The starting design was a 66-residue minibinder, modelled with two helices lying against a largely helical patch of the bacterial 16S rRNA (guanine(966)-N(2))-methyltransferase RsmD.

Target sequence: MRIIAGRFRGRTLAAPKTGAVRPTADRVREAVFSILGERVVGSRVLDLFAGTGALGLEALSRGARCAVFVDSHRPSVALIRANLERCGVRPPEGEVLVLSAAAAIFRLAFQSRLFDLIFMDPPYGKGWIGKTLALLEPISAPDALVVAEHHEHDPVTEPFPPWQIADRRRYGTVAVTFFRRGGDLSGNL

Starting binder sequence: DVLERELEILKELIKKLDEFIEYLRKKGGDITDKDLRRLRFLIEAEEMMEDFYIEELIKELRKKRR

This is the structural model for those sequences.
């Protein structure tokens, strides 16, 4: 697993040995960041259910201002920290919260933190996308994008106010849904 | 360790929720849509954290049975 583009391009990331952590495939990550394009530059990134940290680290490599990495699973946290070190990423550019997504969102909301780009790649088949999305408004900038990775069969359906589906792509059994704030779905990414 | 941190944050959230409910009670007819969204946020966050805590606790107890 490698960083694809930007200042960390070609850096090898530590990967799970036991299969307890599910990494985003390089192919899917490349496609996501191709769609995001210049929106990544200068963005404040939140990587919920961060796993290896690959999504947040790719964003930093491509010019994001900072990233917060959230995961409650101890093997994942160890991978995130190792991968931040491999890329030379330190606070405040990269910050790790060892918490559930809900607990992290609560803390960030009460710190009045705002994010432009939010990744979520929760465990499949548990309805976490809808539940997490319902919590995101207080920490979302007005033009924030939420990028959710999920199984193609997960029912990721409207409504999720104030969030609206802006785009959806399928990569084998994996789907990626992009959400945007506001009332009008006619906007482009 | 994770369970302990989650429980402490859950206690903070419950305290904030209680305080916010009292604030709304005093505000009465001036309650706004923003106030209602904040209330929903606190309630939904509390529910999601409880679900996480219970799942993790069950996992820990199952590990200790063997």
């Amino acid at each position: 697993m490698r960083i694809i583009a930007g200042r960390f391009r070609g850096r090898t990331l530590a990967a799970p040995k036991t299969g307890a952590v599910r990494p985003t495939a390089d192919r899917v990550r490349e496609a996501v960041f191709s769609i995001l394009g210049e929106r990544v530059v200068g963005s404040r990134v939140l990587d919920l259910f961060a796993g290896t940290g690959a999504l947040g680290l790719e964003a930093l490599s491509r010019g994001a201002r900072c990233a917060v990495f959230v995961d409650s699973h101890r093997p994942s946290v160890a991978l995130i920290r190792a991968n931040l070190e491999r890329c030379g990423v330190r606070p405040p550019e990269g910050e790790v919260l060892v918490l559930s997504a809900a607990a992290a969102i609560f803390r960030l909301a009460f710190q009045s933190r705002l994010f432009d780009l939010i990744f979520m790649d929760p465990p499949y088949g548990k309805g976490w996308i809808g539940k997490t999305l319902a919590l995101l408004e207080p920490i979302s900038a007005p033009d924030a994008l939420v990028v959710a990775e999920h199984h193609e069969h997960d029912p990721v359906t409207e409504p999720f106010p104030p969030w609206q589906i802006a785009d959806r792509r399928r990569y084998g059994t994996v789907a990626v849904t992009f959400f945007r704030r506001g009332g009008d779905l006619s906007g482009n990414l | 360790d994770v369970l302990e941190r989650e429980l402490e944050i859950l206690k903070e959230l419950i305290k904030k929720l209680d305080e916010f409910i009292e604030y709304l009670r005093k505000k009465g007819g001036d309650i706004t849509d923003k106030d209602l969204r904040r209330l929903r946020f606190l309630i939904e966050a509390e529910e999601m954290m409880e679900d996480f805590y219970i799942e993790e606790l069950i996992k820990e107890l199952r590990k200790k049975r063997r």

From the binder's first helix, Arg5 and Glu6 hydrogen-bonded to target Val98 and Ser100, respectively, while Ile9, Glu12, Leu13 and Lys16 gathered around target Phe106. From the second, Phe41, Leu42, Ala45, Met48, Met49 and Phe52 covered a mostly nonpolar surface that included target Ala102, Phe110, Trp128 and Leu135. All structures and effects on binding were a prediction model's judgments, computed rather than measured. Mutations were made in the binder, and each trial was compared with the parent sequence, the best design up to that point.

Trial 1 combined p.Leu42Arg and p.Glu55Trp. Leu42 had rested on target Phe106 and Phe110, while Glu55 had no lasting partner. Predicted binding was greatly reduced. The binder shifted, Arg42 kept only Phe110, and Trp55 found no steady contact. A charged group may have suited this aromatic patch poorly, although the two mutations were not separated.

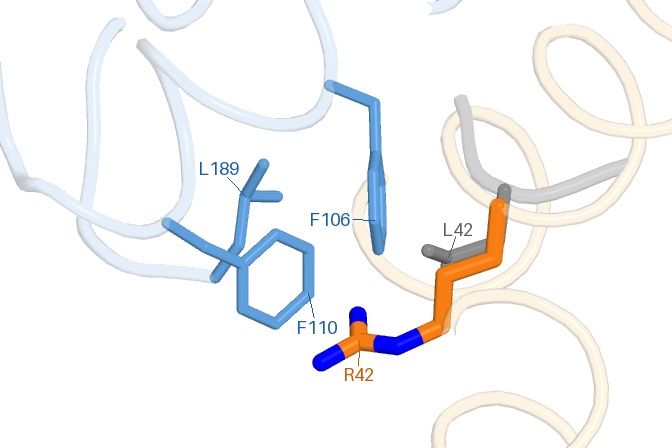
Binder p.Leu42Arg, with the old side chain in gray, the new one in orange, and target residues including Phe106 and Phe110 in blue. Throughout, dashed lines are the polar contacts of just the one model drawn; the discussion ignores those that don't recur across predictions.

Trial 2 introduced p.Arg5Thr and p.Phe41Leu. Arg5 had touched target Val98 and Leu99, and Phe41 had spanned target Ile105, Phe106, Ala109, Leu135 and Pro138. The variant was a much poorer predicted binder. Thr5 retained Leu99 but lost the backbone hydrogen bond to Val98, and Leu41 packed only against target Ala134. Losing the ring's broad coverage was a plausible cause.

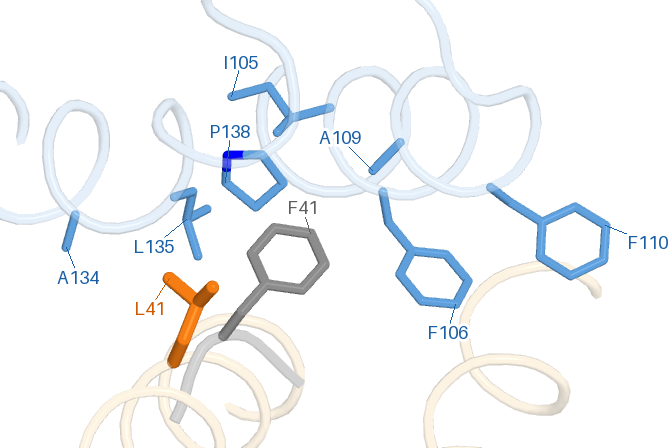
Binder p.Phe41Leu among target Ile105, Phe106, Ala109, Ala134, Leu135 and Pro138.

Trial 3 paired p.Glu12Asp with p.Glu44Tyr. Glu12 had leaned on target Phe106, and Glu44 had grazed target Ala134 and Leu135. Predicted binding was essentially unchanged. The shorter Asp12 scarcely reached Phe106, whereas Tyr44 settled onto Ala134 and Leu135. Either these peripheral contacts mattered little, or gain and loss cancelled.

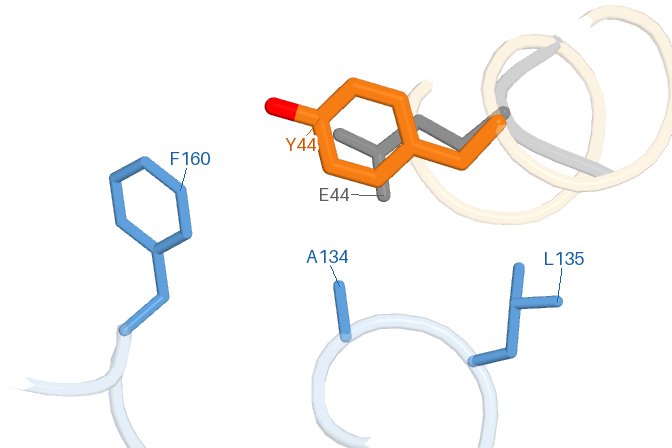
Binder p.Glu44Tyr beside target Ala134 and Leu135.

Trial 4 tested p.Asp1Ser and p.Glu6Ile. Asp1 had made no regular contact, while Glu6 had hydrogen-bonded to the backbone and side chain of target Ser100. By the model, this design was far less likely to bind. It could not be placed reliably on the target. Isoleucine's side chain cannot accept hydrogen bonds, so loss of the Ser100 anchor was the likelier explanation.

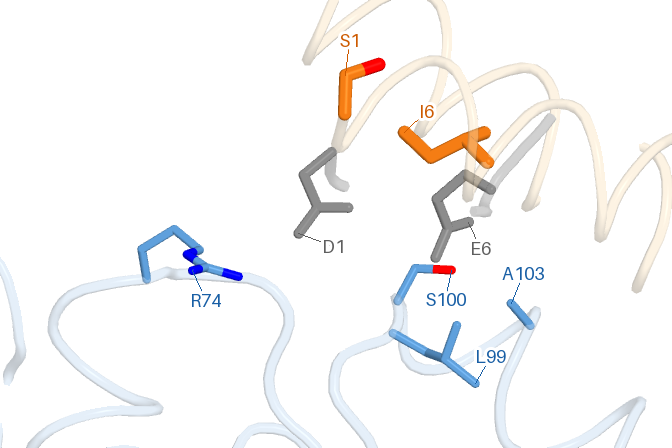
Binder p.Glu6Ile and p.Asp1Ser, overlaid on the earlier pose near target Leu99, Ser100 and Ala103.

Trial 5 made p.Glu12Pro and p.Phe41Met, replacing a neighbor of target Phe106 and the ring that stretched from target Ile105 to Pro138. The pair was predicted to weaken binding sharply. Pro12 only brushed Phe106, Met41 held just target Leu135 and Pro138, and binder Lys16 and Leu42 left target Phe110. Proline may have distorted the first helix, and methionine lacked the ring's flat packing face.

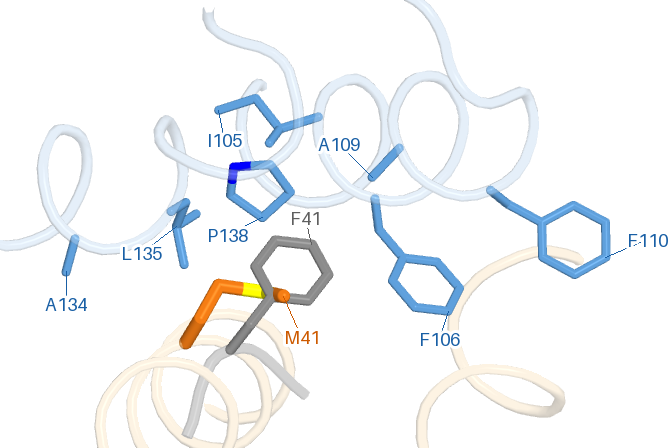
Binder p.Phe41Met with target Ile105, Phe106, Ala109, Leu135 and Pro138.

In trial 6, p.Leu42Ser replaced the leucine on target Phe106 and Phe110, and p.Glu44Val replaced the glutamate skimming target Ala134 and Leu135. Predicted binding fell steeply, and no dependable bound arrangement emerged. Small, polar serine probably left the aromatic patch uncovered, though valine's share was not isolated.

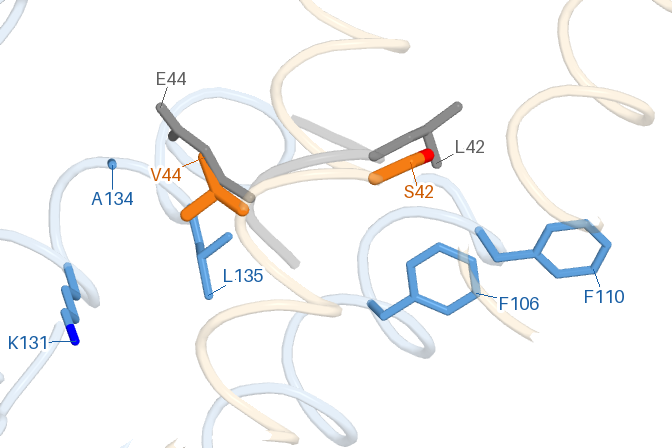
Binder p.Glu44Val and p.Leu42Ser with target Phe106, Phe110, Ala134 and Leu135.

Trial 7 joined p.Glu44Tyr to p.Met48Pro. Glu44 had lain at the edge of target Ala134 and Leu135, and Met48 against target Ala102, Trp128, Lys131 and Thr132. This was a far poorer predicted binder, with an uncertain position on the target. Since Tyr44 had been tolerated in trial 3, suspicion fell on proline, which removed a long nonpolar side chain and probably disrupted the second helix.

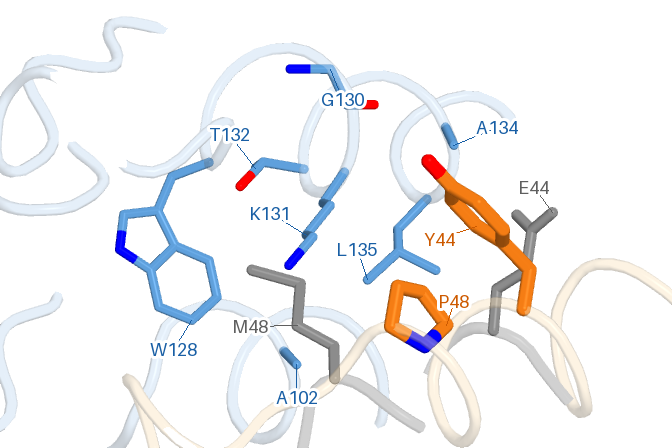
Binder p.Met48Pro and p.Glu44Tyr, superimposed on the earlier pose by target Ala102, Trp128, Lys131 and Leu135.

Trial 8 combined p.Leu13Ala and p.Met49Ile. Leu13 had touched target Phe106, and Met49 had covered target Ala102 and Ala103. The mutations were predicted to strengthen binding, and both entered the parent sequence. Ala13 still met Phe106, while Ile49 kept both alanines and added Phe106. Binder Met48 gained target Leu135 as binder Ala45 loosened from it, and binder Phe41 lost target Ile105. Branched isoleucine may have fitted the shallow surface better, with alanine making room, but neither could be credited alone.

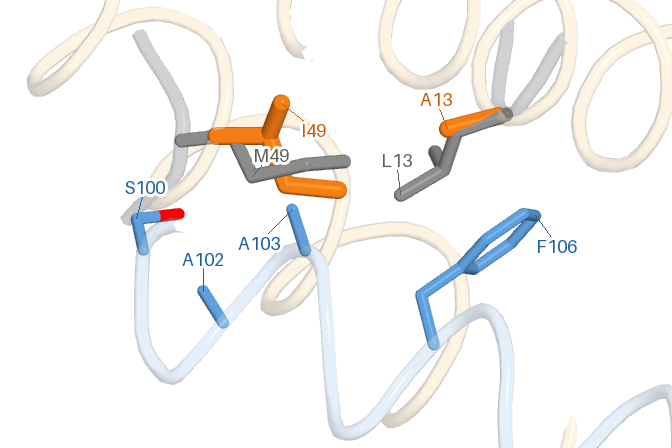
Binder p.Met49Ile and p.Leu13Ala facing target Ala102, Ala103 and Phe106.

Trial 9 introduced p.Lys16Arg and p.Ala45Ser. Lys16 had lain across target Phe106 and Phe110, and Ala45 had been in faint contact with target Phe106 and Leu135. The variant was about as likely to bind, by the model. Arg16 kept both rings and Ser45 met Leu135, although binder Arg38 lost a contact with Phe110. The swaps seemingly preserved a long side chain at one site and a small one at the other.

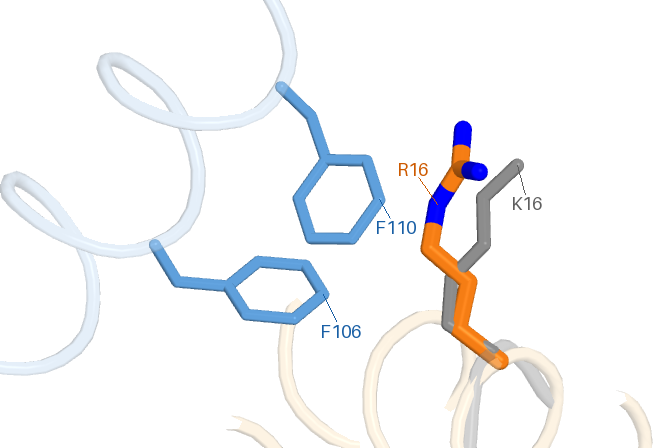
Binder p.Lys16Arg next to target Phe106 and Phe110.

Trial 10 tested p.Glu12Ser and p.Ala45Leu. Glu12 had rested against target Phe106, and Ala45 had just reached target Phe106 and Leu135. Predicted binding was reduced. Ser12 retained Phe106, and Leu45 engaged target Ala102, Ile105, Phe106 and Leu135, but binder Phe41 lost target Phe106 and Ala109. Leucine appeared to win its contacts by crowding out a more valuable neighbor.

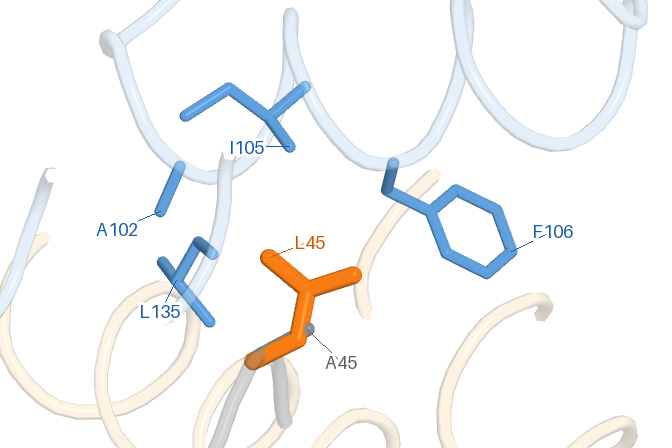
Binder p.Ala45Leu among target Ala102, Ile105, Phe106 and Leu135.

Trial 11 paired p.Glu12Val with p.Ile49Tyr. Both old residues had touched target Phe106, and Ile49 had also covered target Ala102 and Ala103. The changes were predicted to diminish binding severely. The model found no convincing placement, perhaps because tyrosine was too bulky where the binder came close to the target helix.

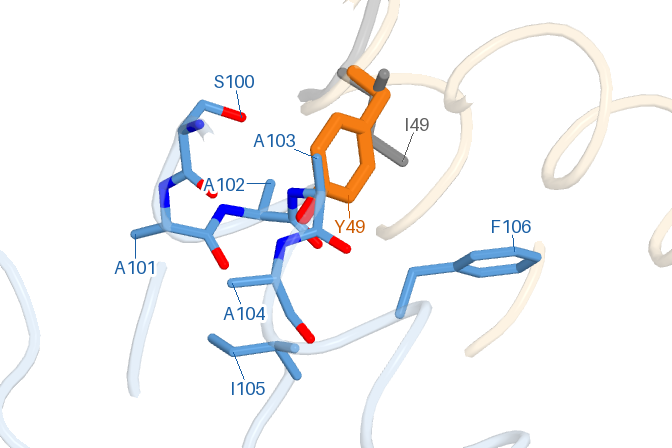
Binder p.Ile49Tyr, laid onto the earlier pose against target Ala102, Ala103 and Phe106.

Trial 12 made p.Ile9Leu and p.Arg38Leu. Ile9 had nestled among target Leu99, Ala103, Phe106 and Arg107, and Arg38 had reached target Phe110. The result was a poorer predicted binder. Leu9 kept only Ala103 and Phe106, and Leu38 had no persistent contact. Although binder Phe41 regained target Ile105 and binder Ala45 gained Phe106, the altered branching at position 9 or shorter reach at 38 apparently cost more.

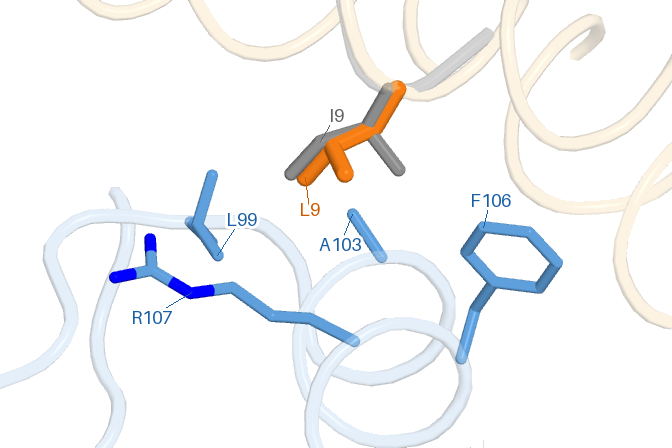
Binder p.Ile9Leu with target Leu99, Ala103, Phe106 and Arg107.

In trial 13, p.Glu6Leu replaced the hydrogen-bonding partner of target Ser100, and p.Ala13Ile replaced the alanine on target Phe106. The model rated the variant much less likely to bind and gave it no trustworthy pose. As in trial 4, a nonpolar residue at position 6 presumably left Ser100 unpaired, though the larger Ile13 may have contributed.

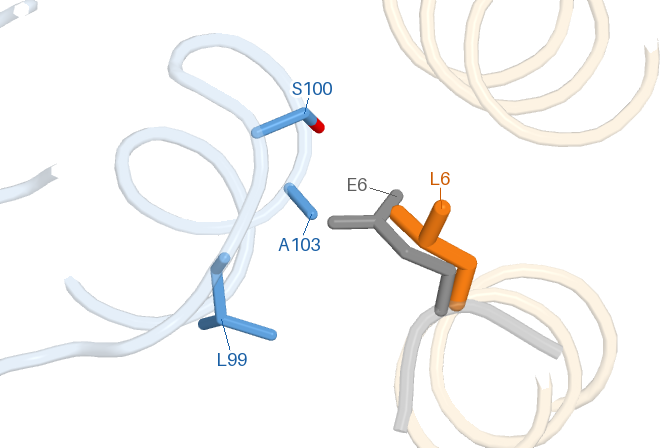
Binder p.Glu6Leu, overlaid on the earlier pose beside target Leu99, Ser100 and Ala103.

Trial 14 introduced p.Val2Leu and p.Met48Phe. Val2 had grazed target Ser72 and Val98, and Met48 had contacted target Ala102, Trp128, Lys131 and Leu135. Predicted binding was improved, and both mutations joined the parent sequence. Leu2 packed against Ser72, and Phe48 against Ala102, Trp128 and Lys131. Salt bridges formed from binder Asp51 to target Lys131 and from binder Glu55 to target Lys126, while binder Glu12 left target Phe106. A rigid ring beside Trp128 may have seated the second helix better, although Leu2 could have shared the credit.

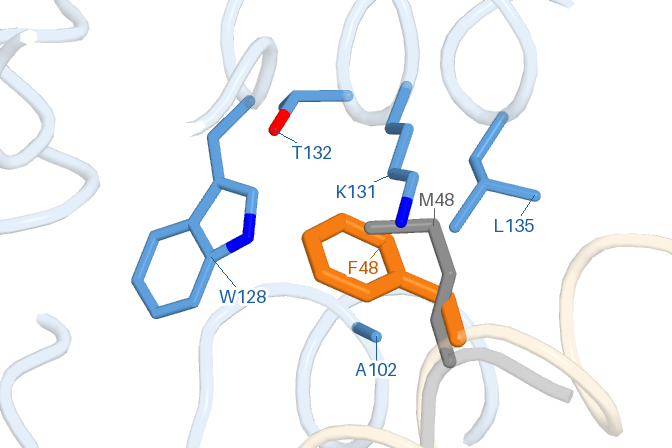
Binder p.Met48Phe near target Ala102, Trp128, Lys131 and Leu135.

Trial 15 combined p.Leu2Phe and p.Ala13Ile, at residues that had touched target Ser72 and Phe106, respectively. The pair was predicted to weaken binding. Phe2 added target Val98 and Leu99, and Ile13 kept Phe106, but binder Ile49 lost that ring and the salt bridge from binder Asp51 disappeared. Extra bulk at position 13 may have pushed Ile49 away, consistent with the looser Phe106 packing of position 49 before trial 8.

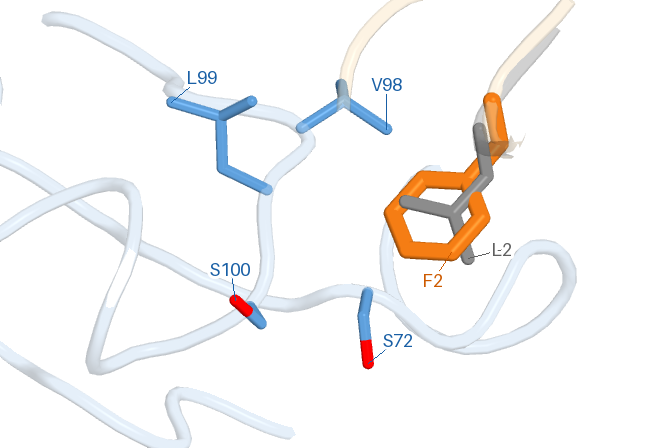
Binder p.Leu2Phe with target Ser72, Val98, Leu99 and Ser100.

Trial 16 tested p.Arg5Ala and p.Glu44Val. Arg5 had lain on target Val98 and Leu99, hydrogen-bonding to the former's backbone, and Glu44 had skimmed target Ala134 and Leu135. Predicted binding stayed about level. Ala5 hardly reached Leu99, Val44 met Leu135, and binder Glu12 returned to target Phe106. The arginine's hydrogen bond thus seemed dispensable, pointing to positions 41 and 42 as the likelier causes in trials 2 and 6.

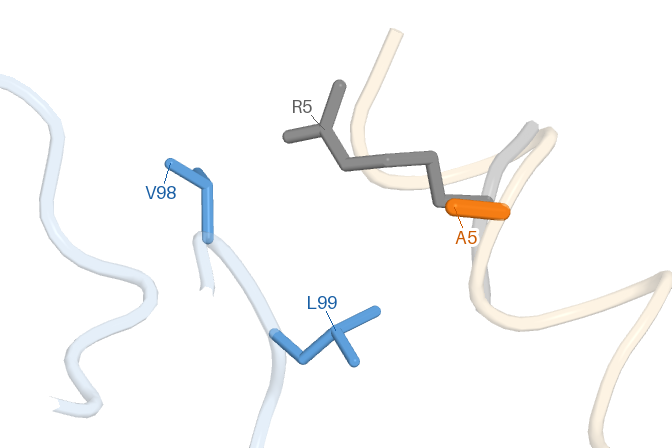
Binder p.Arg5Ala beside target Val98 and Leu99.

Trial 17 paired p.Phe41Met with p.Ile49Trp. Phe41 had covered target Phe106, Ala109, Leu135 and Pro138, and Ile49 had sat on target Ala102, Ala103 and Phe106. The design was a far poorer predicted binder, and its placement was unresolved. It probably combined two earlier problems, a missing ring at 41 and an oversized one at 49.

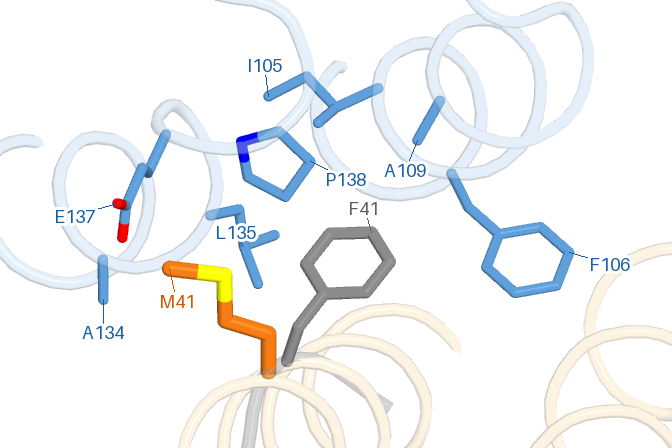
Binder p.Phe41Met, superimposed on the earlier pose among target Phe106, Ala109, Leu135 and Pro138.

Trial 18 made p.Glu6Trp and p.Leu42Tyr. Glu6 had hydrogen-bonded to target Ser100, and Leu42 had touched target Phe110. The mutations were predicted to diminish binding greatly. The binder moved, putting Trp6 on target Leu99 and Ala103 and Tyr42 on target Ala109. Binder Glu8 gained a salt bridge to target Arg107, but binder Leu2 and Arg5 lost their packing. The missing Ser100 anchor and the added bulk plausibly drove the shift.

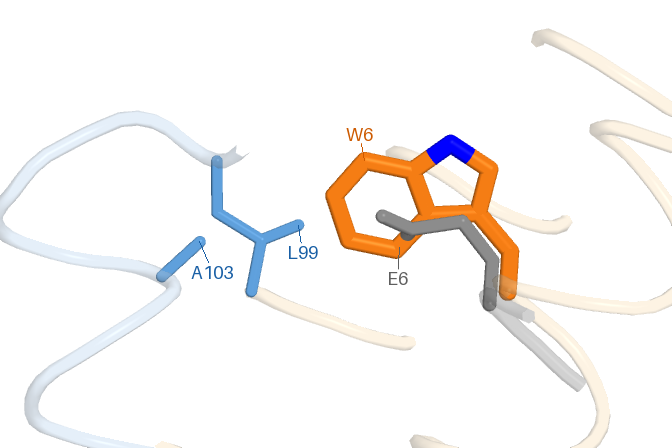
Binder p.Glu6Trp near target Leu99 and Ala103, with the old binder laid onto the new pose.

The best design was that of trial 14, carrying p.Val2Leu, p.Leu13Ala, p.Met48Phe and p.Met49Ile. It was a better predicted binder than the start, with a confidently modelled interface.

Final binder sequence: DLLERELEILKEAIKKLDEFIEYLRKKGGDITDKDLRRLRFLIEAEEFIEDFYIEELIKELRKKRR

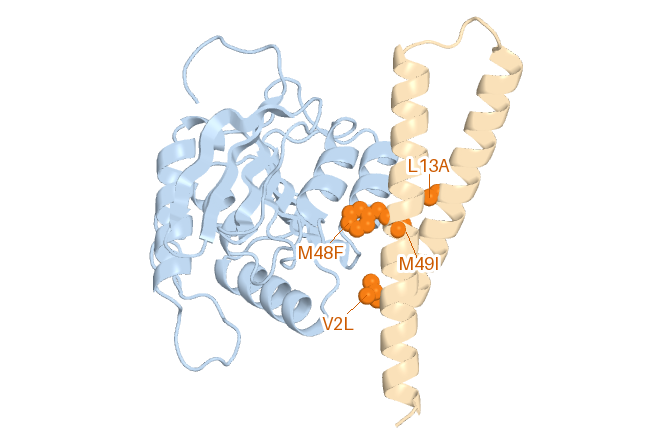
The whole final complex, with the target in pale blue, the binder in pale orange, and side chains differing from the start as orange spheres.

Overall, the predictions favored a closely fitted nonpolar core around target Phe106, flanked by polar anchors. On the binder, that meant an aromatic ring at 41, isoleucines at 9 and 49, small residues at 13 and 45, and leucine at 42 with a long basic side chain at 16 over target Phe110. Phenylalanine at 48 beside target Trp128 and leucine at 2 on target Ser72 were favored together. The anchors were binder Glu6, hydrogen-bonded to target Ser100, and acidic residues at 51 and 55, paired with target Lys131 and Lys126. Binder positions 5, 12 and 44 tolerated some change.

Because mutations came in pairs, single-site preferences remained inferences. With that caveat, the predictions argued against helical prolines, nonpolar replacements at 6, loss of the ring at 41, charged or hydroxyl-bearing residues at 42, large aromatics at 49, and bulk at 13 or 45 that displaced a neighbor's packing.